# Editing a minibinder against a Flavobacteriales four-helix bundle

The target is a four-helix bundle protein from Flavobacteriales, possibly one domain of a longer chain.

Target sequence: MKTNIPNSLRYPPIYLKAMEILQLSRHAAYTFVDDLCGLQSDGKEHPGIYFTGDMVQQSVSLGPEILKAEGQTFSEDKRHYAHRVRRLTKLLVATCERIEHSPVQSKDFLQMLKKELKLFKKLQRTWLLTL

Starting binder, 85 residues: MSDKEIFDEFMKEFENFLKEFRKLIKESKLPKKELWEQFLEAEQLFDNFLIILALKNKFTEEELKEFRRKKEEAKEEMKRLIKER

Backbone model:
Amino acid sequence: MKTNIPNSLRYPPIYLKAMEILQLSRHAAYTFVDDLCGLQSDGKEHPGIYFTGDMVQQSVSLGPEILKAEGQTFSEDKRHYAHRVRRLTKLLVATCERIEHSPVQSKDFLQMLKKELKLFKKLQRTWLLTL
Amino acid sequence: MSDKEIFDEFMKEFENFLKEFRKLIKESKLPKKELWEQFLEAEQLFDNFLIILALKNKFTEEELKEFRRKKEEAKEEMKRLIKER
């Protein structure tokens, strides 16, 4: 049965999107570190460096939490992990907003990430209602 | 096709699958464990397909919950039918 299944149907679509978000998040973080690296005039790091770390950490967690929800036997447990995914999504959106107000040279990757998060929320809505 | 017509077609395909699977349970010589695994795999494919359809179509909360309810009812029915075979 599995050998003839289209790749787009082999994995939960929300999981595949989470992996794309992680890849984009890592690329964006690489460019933000270049812009935010170094010390400000007062000798302290720009707070945006910590938001960049949060962005990647939150993105790394999406996929595993989705798989945990999918792997539960009981519906109540599925919903428990699904709510964690929703909370992570809200945190990641908020983190992106904080980075958007930081002094980075280019916000192209950030705008791409925000667009992908819109699609992720759309997939999440259907996923949550059909778990 | 309207969004509702697309959802109704999806539900029709799911009902047709259930009908064929009931027949498979009765007629197949496959081990009970393999039948159950095939049902779960097919159920996952319907989940994945619906989520993809929802990217291009607006399905109501009531429609999505209808599928969830039908899916849970079918799961209990198939578990029982396989056990009683």

The site joined two stretches of the target: Ile5, Leu9 and Pro13 near its N-terminus, and Leu123 through Leu131 at its C-terminus. The binder faced them mainly with its second and third helices. All structures and outcomes described here are model predictions, untested by experiment. Each variant was made from, and compared with, the best design at that point, called the current lead.

## Q44S

Binder Gln44, in helix 2, only grazed target Pro12 and Glu70. With serine there, predicted affinity was essentially unchanged, and the starting design remained the lead. Ser44 made no steady contact, suggesting that the glutamine had contributed little.

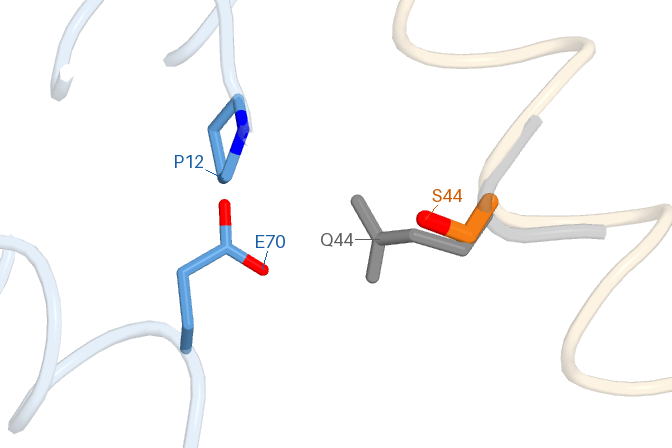
Q44S near target Pro12 and Glu70, with the old side chain gray, the new one orange and target residues blue. Throughout, dashed lines are the polar contacts of just the one model drawn; only those that persist from model to model count as bonds in the text.

## L45I + R68K

Binder Leu45, in helix 2, rested on target Ile5 and Leu9. Arg68, in helix 3, lay against target Leu129, Thr130 and Leu131, near the like-charged Arg79. Together the edits were predicted to diminish binding sharply, and they were dropped. No reliable pose emerged, and neither edit could be blamed individually.

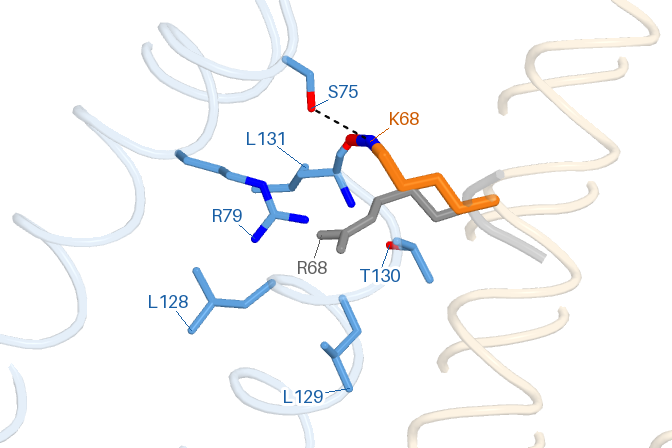
R68K beside target Ser75, Arg79 and Leu128 through Leu131.

## I51N

Binder Ile51, in helix 2, packed against target Pro13, Leu123, Thr126 and Trp127. Asparagine gave a higher predicted affinity, and this variant became the current lead. Asn51 still touched Pro13 and Thr126 and added a hydrogen bond to the Trp127 backbone. Its amide probably satisfied a polar group that isoleucine could only cover.

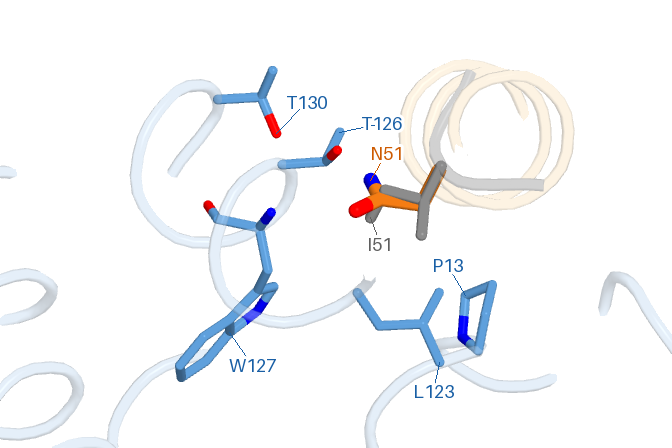
I51N among target Pro13, Leu123, Thr126, Trp127 and Thr130.

## L64I

In helix 3, binder Leu64 contacted target Thr126, Leu129 and Thr130. Computed binding went down with isoleucine, so leucine stayed. Ile64 reached only Leu129, and the backbone hydrogen bond between binder Phe59 and target Arg125 disappeared. Branching closer to the backbone apparently fitted this surface less well.

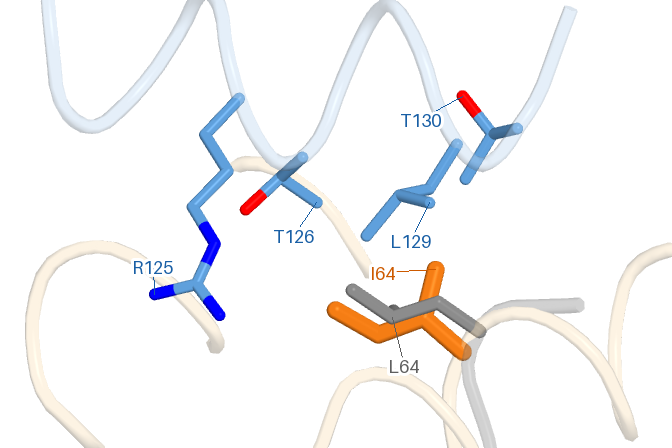
L64I facing target Arg125, Thr126, Leu129 and Thr130.

## K71Y

Binder Lys71, in helix 3, hydrogen-bonded to the backbone of target Thr130. The tyrosine variant was expected to be a much weaker binder and was discarded. Its pose was too uncertain to interpret, although a rigid, neutral ring might poorly replace a flexible amine near the target's chain end.

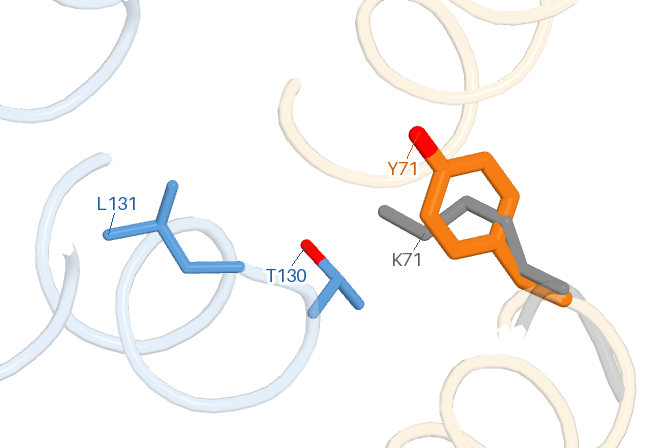
K71Y near target Thr130 and Leu131, with the variant overlaid on the lead's pose.

## L55I

Binder Leu55, in helix 2, touched target Leu123 and formed a backbone hydrogen bond with target Lys122. Isoleucine left computed binding about level and was not adopted. Both interactions survived, so this position seemed less sensitive to branching than position 64.

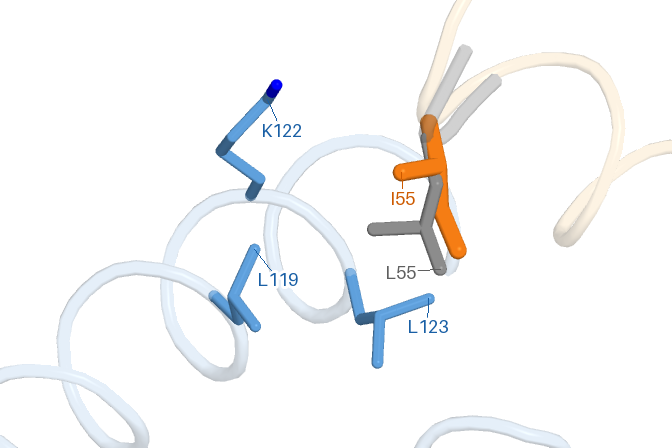
L55I beside target Leu119, Lys122 and Leu123.

## R68L

Binder Arg68 lay along target Leu129 through Leu131, close to the positive charge of target Arg79. Leucine was predicted to destabilize the complex greatly, and arginine was retained. Leu68 touched only Leu129, while binder Glu61 and Leu64 also lost contacts. New hydrogen bonds from binder Asn51 did not compensate. Arginine's reach probably outweighed any charge repulsion.

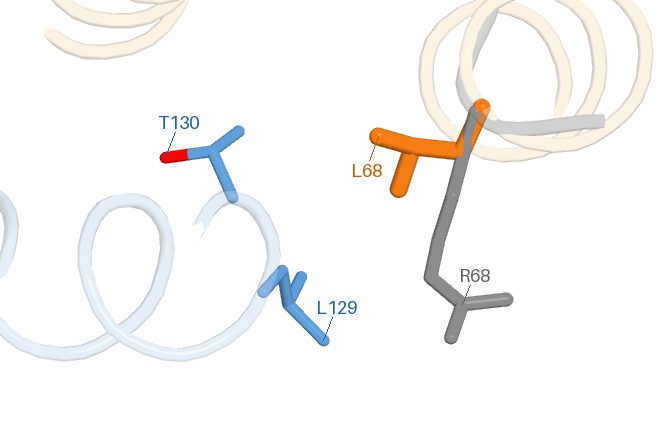
R68L near target Leu129 and Thr130, with the previous binder overlaid on the new pose.

## L55Q

This edit placed glutamine where binder Leu55 met target Lys122 and Leu123. Predicted affinity was far lower, and the lead stood. The variant could not be placed with confidence, so no contacts were available to explain the loss.

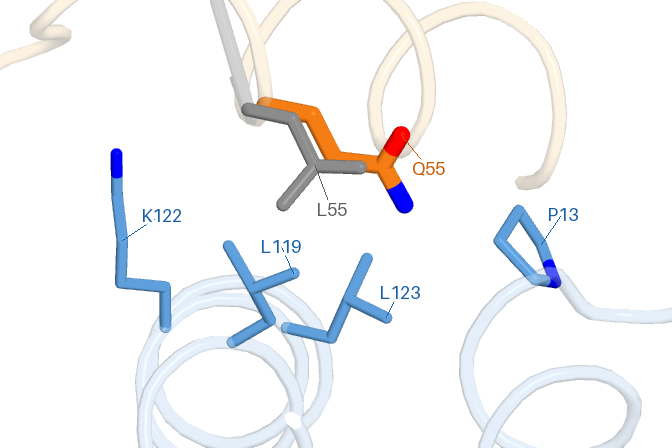
L55Q near target Pro13, Leu119, Lys122 and Leu123, with the variant overlaid on the lead's pose.

## L45N + F59L

Binder Leu45 covered target Ile5 and Leu9, while Phe59, in the loop after helix 2, made a backbone hydrogen bond with target Arg125. Computed binding fell steeply, and neither edit was kept. With two changes and no dependable pose, the cause remained open.

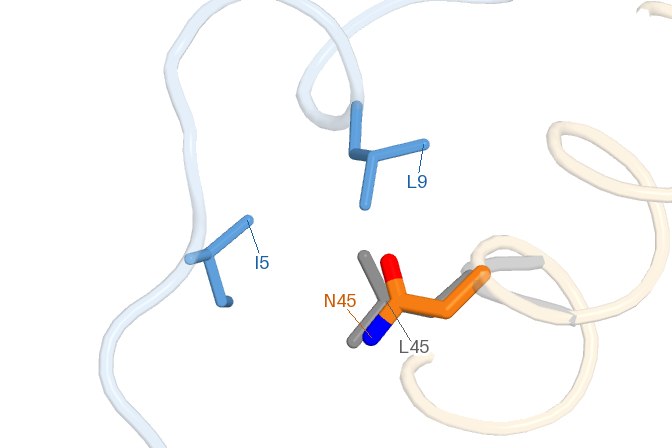
L45N by target Ile5 and Leu9, with the variant overlaid on the lead's pose.

## E20W + A54S

Binder Glu20, in helix 1, brushed target Met1, and Ala54, in helix 2, sat against target Thr126. The pair was predicted to diminish binding severely and was set aside. No trustworthy pose was found. Added bulk at position 20 or a hydroxyl at position 54 could have been responsible.

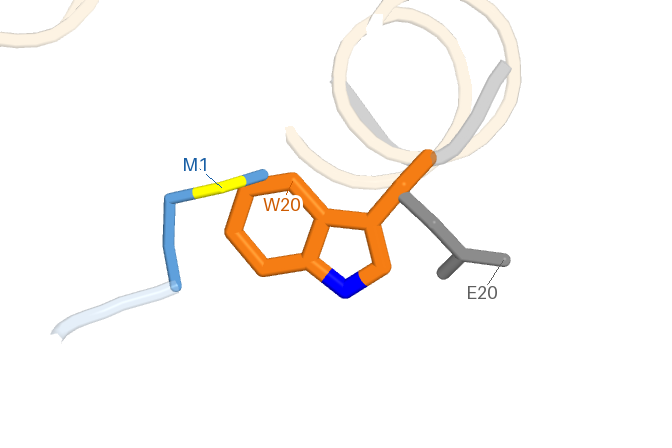
E20W near target Met1, with the variant overlaid on the lead's pose.

## D47K

Binder Asp47, in helix 2, made only glancing contact with target Thr130. Lysine was predicted to boost binding greatly and joined Asn51 in the current lead.

Lys47 formed a salt bridge with target Glu70 and packed against Thr130. Binder Asn51 gained hydrogen bonds to target Thr126 and Thr130, and binder Arg68 gained one to the target Leu128 backbone, although binder Lys71 lost its bond to Thr130. The likely advantage was a long, positive side chain able to pair with an acid that aspartate would repel.

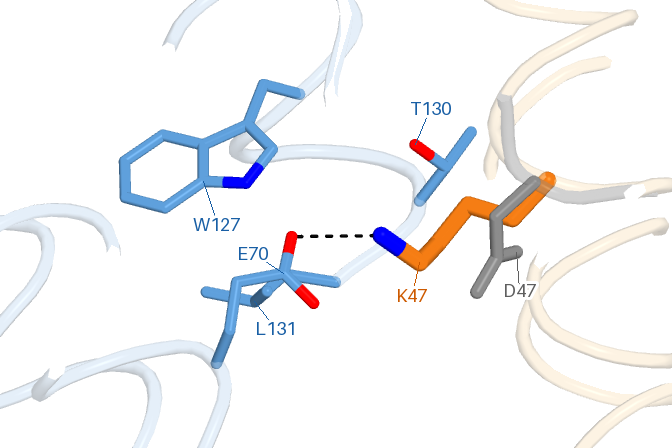
D47K among target Glu70, Trp127, Thr130 and Leu131.

## L55S

Binder Leu55 still contacted target Lys122 and Leu123. Serine made little difference to predicted affinity and was not carried forward. Ser55 scarcely reached Leu123, and binder Asn48 and Asn51 lost some contacts. A large hydrophobic group thus seemed dispensable here, at least in this lead, and polarity alone was unlikely to explain the glutamine result.

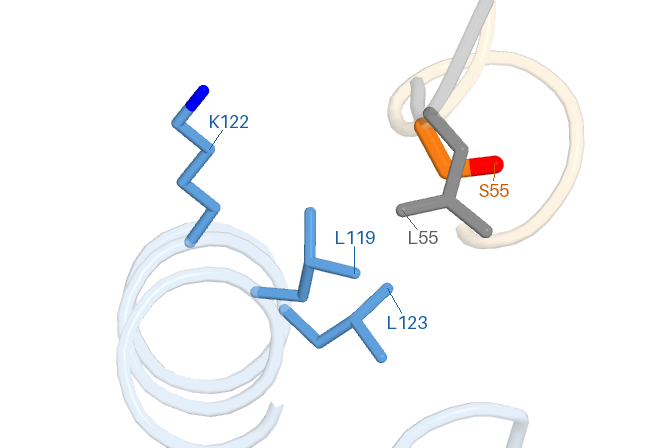
L55S beside target Leu119, Lys122 and Leu123.

## I52A

Binder Ile52, in helix 2, leaned on target Pro13. The alanine variant was expected to bind about equally well, leaving the lead unchanged. Ala52 only skimmed target Leu9 and Pro13, implying that the larger side chain had added little.

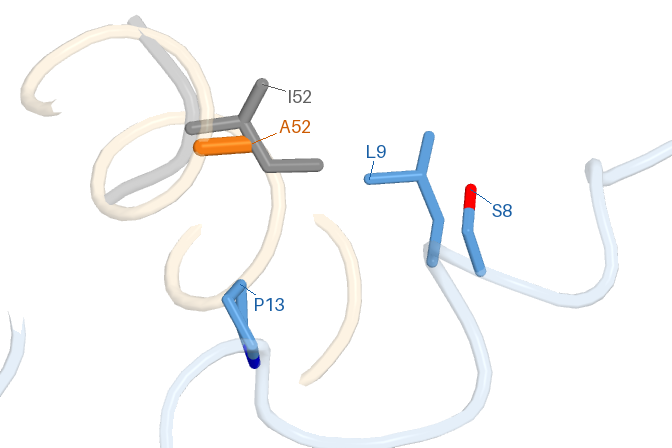
I52A near target Ser8, Leu9 and Pro13.

## R68L revisited

Binder Arg68 now hydrogen-bonded to the backbones of target Leu128 and Leu129 and packed against Leu129 and Thr130. Replacing it with leucine again made predicted affinity much lower, so arginine stayed. Leu68 hardly touched the target's last residues, and binder Lys65 and Phe67 lost their contacts there. Leucine is shorter and has no side-chain hydrogen-bond donor, which plausibly explained the result in both leads.

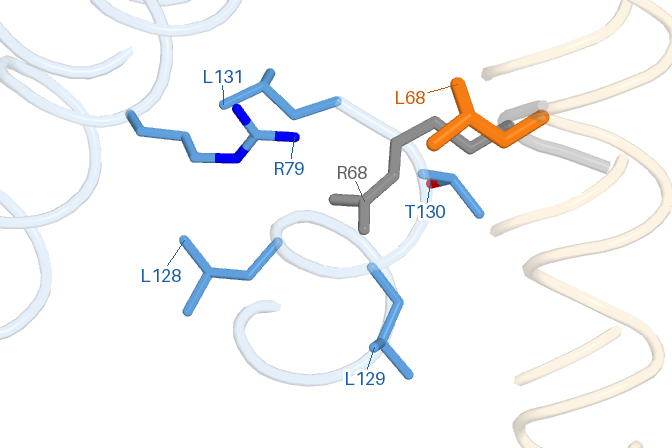
R68L facing target Arg79 and Leu128 through Leu131.

## E61L

Binder Glu61, early in helix 3, packed against target Leu129. Leucine was predicted to destabilize the complex and was rejected. Leu61 preserved that contact, but binder Arg68 lost its hydrogen bond to the Leu129 backbone. Removing a negative charge near target Arg125 may also have mattered.

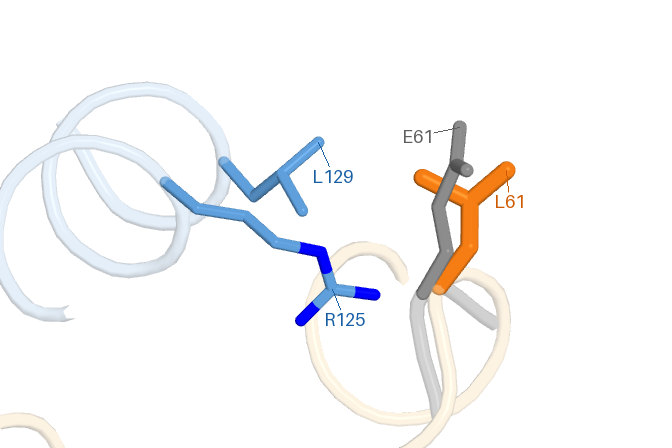
E61L beside target Arg125 and Leu129.

## F59Y

In this lead, the binder's loop residue Phe59 lay just within reach of target Arg125. Computed binding held roughly steady with tyrosine, and phenylalanine was kept. Tyr59 made a backbone hydrogen bond with Arg125, while binder Asn51 lost its bond to target Thr126. The added hydroxyl appeared to offer nothing.

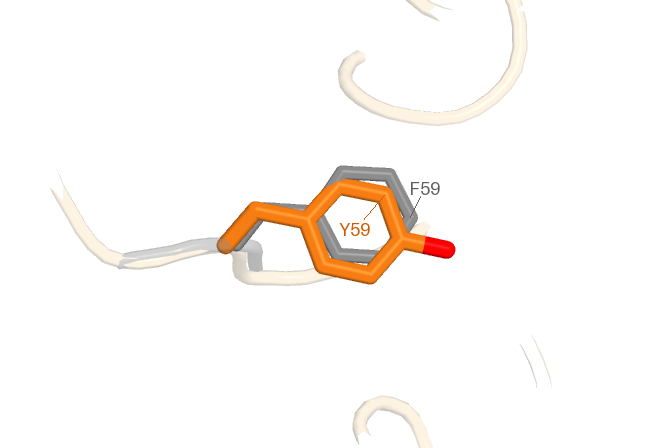
F59Y, with no target residue close enough to be drawn.

## K65L + E76Y

Both edits lay in binder helix 3, where Lys65 touched target Leu129 and Glu76 had no steady partner. The variant was expected to be a stronger binder and became the current lead.

Leu65 maintained the contact with Leu129, and Tyr76 reached target Phe74. Binder Lys47, Asn48 and Arg68 also gained packing, though Arg68 gave up its hydrogen bond to the Leu129 backbone. Better matching of nonpolar surfaces was a plausible reason, but the two contributions could not be separated.

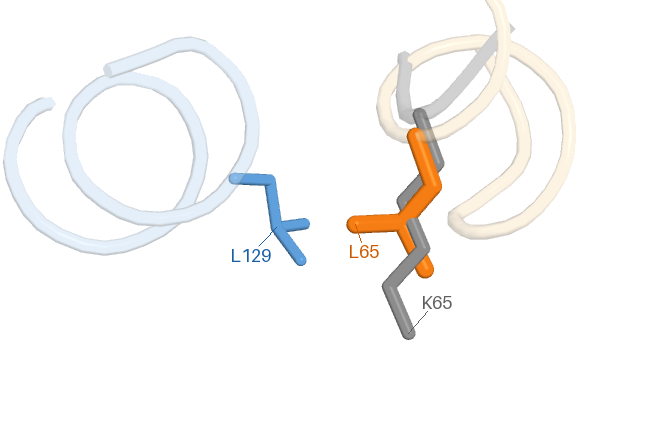
K65L beside target Leu129.

## L45K + F49Q

In helix 2, binder Leu45 contacted target Ile5 and Leu9, and Phe49 also touched Leu9. Predicted affinity stayed about the same, so the lead was retained. Lys45 and Gln49 preserved those contacts, probably through the carbon portions of their side chains. Leucine therefore did not seem essential at position 45, despite the earlier paired edits there.

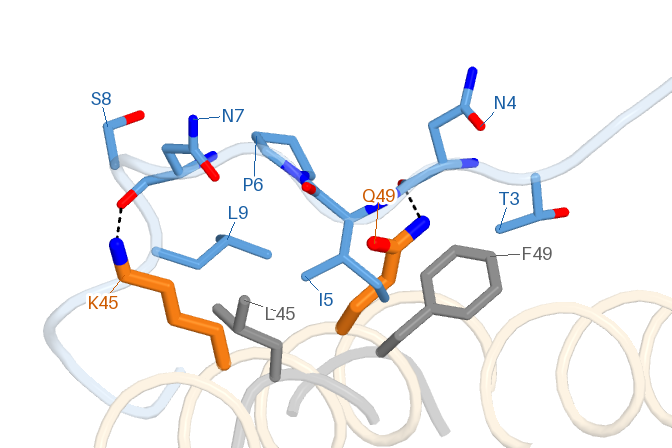
L45K + F49Q alongside target Thr3 through Leu9.

## What this target wants from a binder

The best design carried D47K + I51N + K65L + E76Y. Its predicted affinity was far higher than that of the starting binder, and its interface was modelled with confidence.

Final sequence: MSDKEIFDEFMKEFENFLKEFRKLIKESKLPKKELWEQFLEAEQLFKNFLNILALKNKFTEEELLEFRRKKEEAKYEMKRLIKER

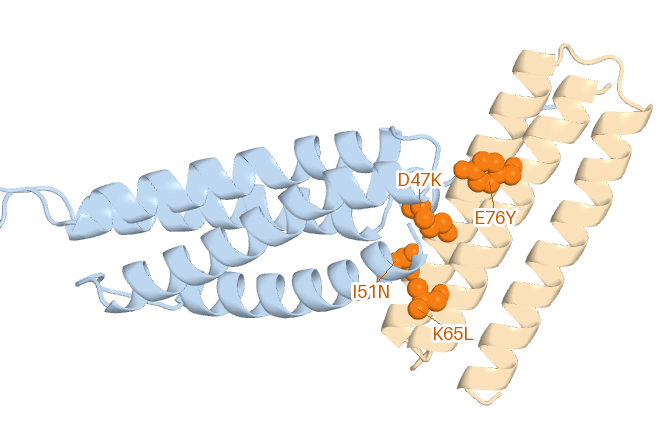
The final complex, with the target pale blue, the binder pale orange and side chains that differ from the start as orange spheres.

The predictions favored a binder that surrounded the target's C-terminal residues with both packing and polar partners. In helix 2, they favored a long positive side chain at position 47 to pair with target Glu70, and a small amide at 51 to hydrogen-bond with target Thr126, Thr130 and the Trp127 backbone.

In helix 3, they favored leucine at 64 against target Thr126, Leu129 and Thr130, with arginine at 68 and lysine at 71 to reach the target's terminal backbone. Glutamate was preferred at 61, where it finally formed a salt bridge with target Arg125. Leu65 and Tyr76, facing target Leu129 and Phe74, were supported only as a pair.

Binder positions 44, 52, 55 and 59 each tolerated some change, as did 45 and 49 together. The predictions argued against leucine at 61 or 68, isoleucine at 64, tyrosine at 71 and glutamine at 55, and against the pairs L45I + R68K, L45N + F59L and E20W + A54S. A nonpolar neighbor alone was thus a poor reason to replace a charged residue, which could be supplying packing and a polar interaction at once.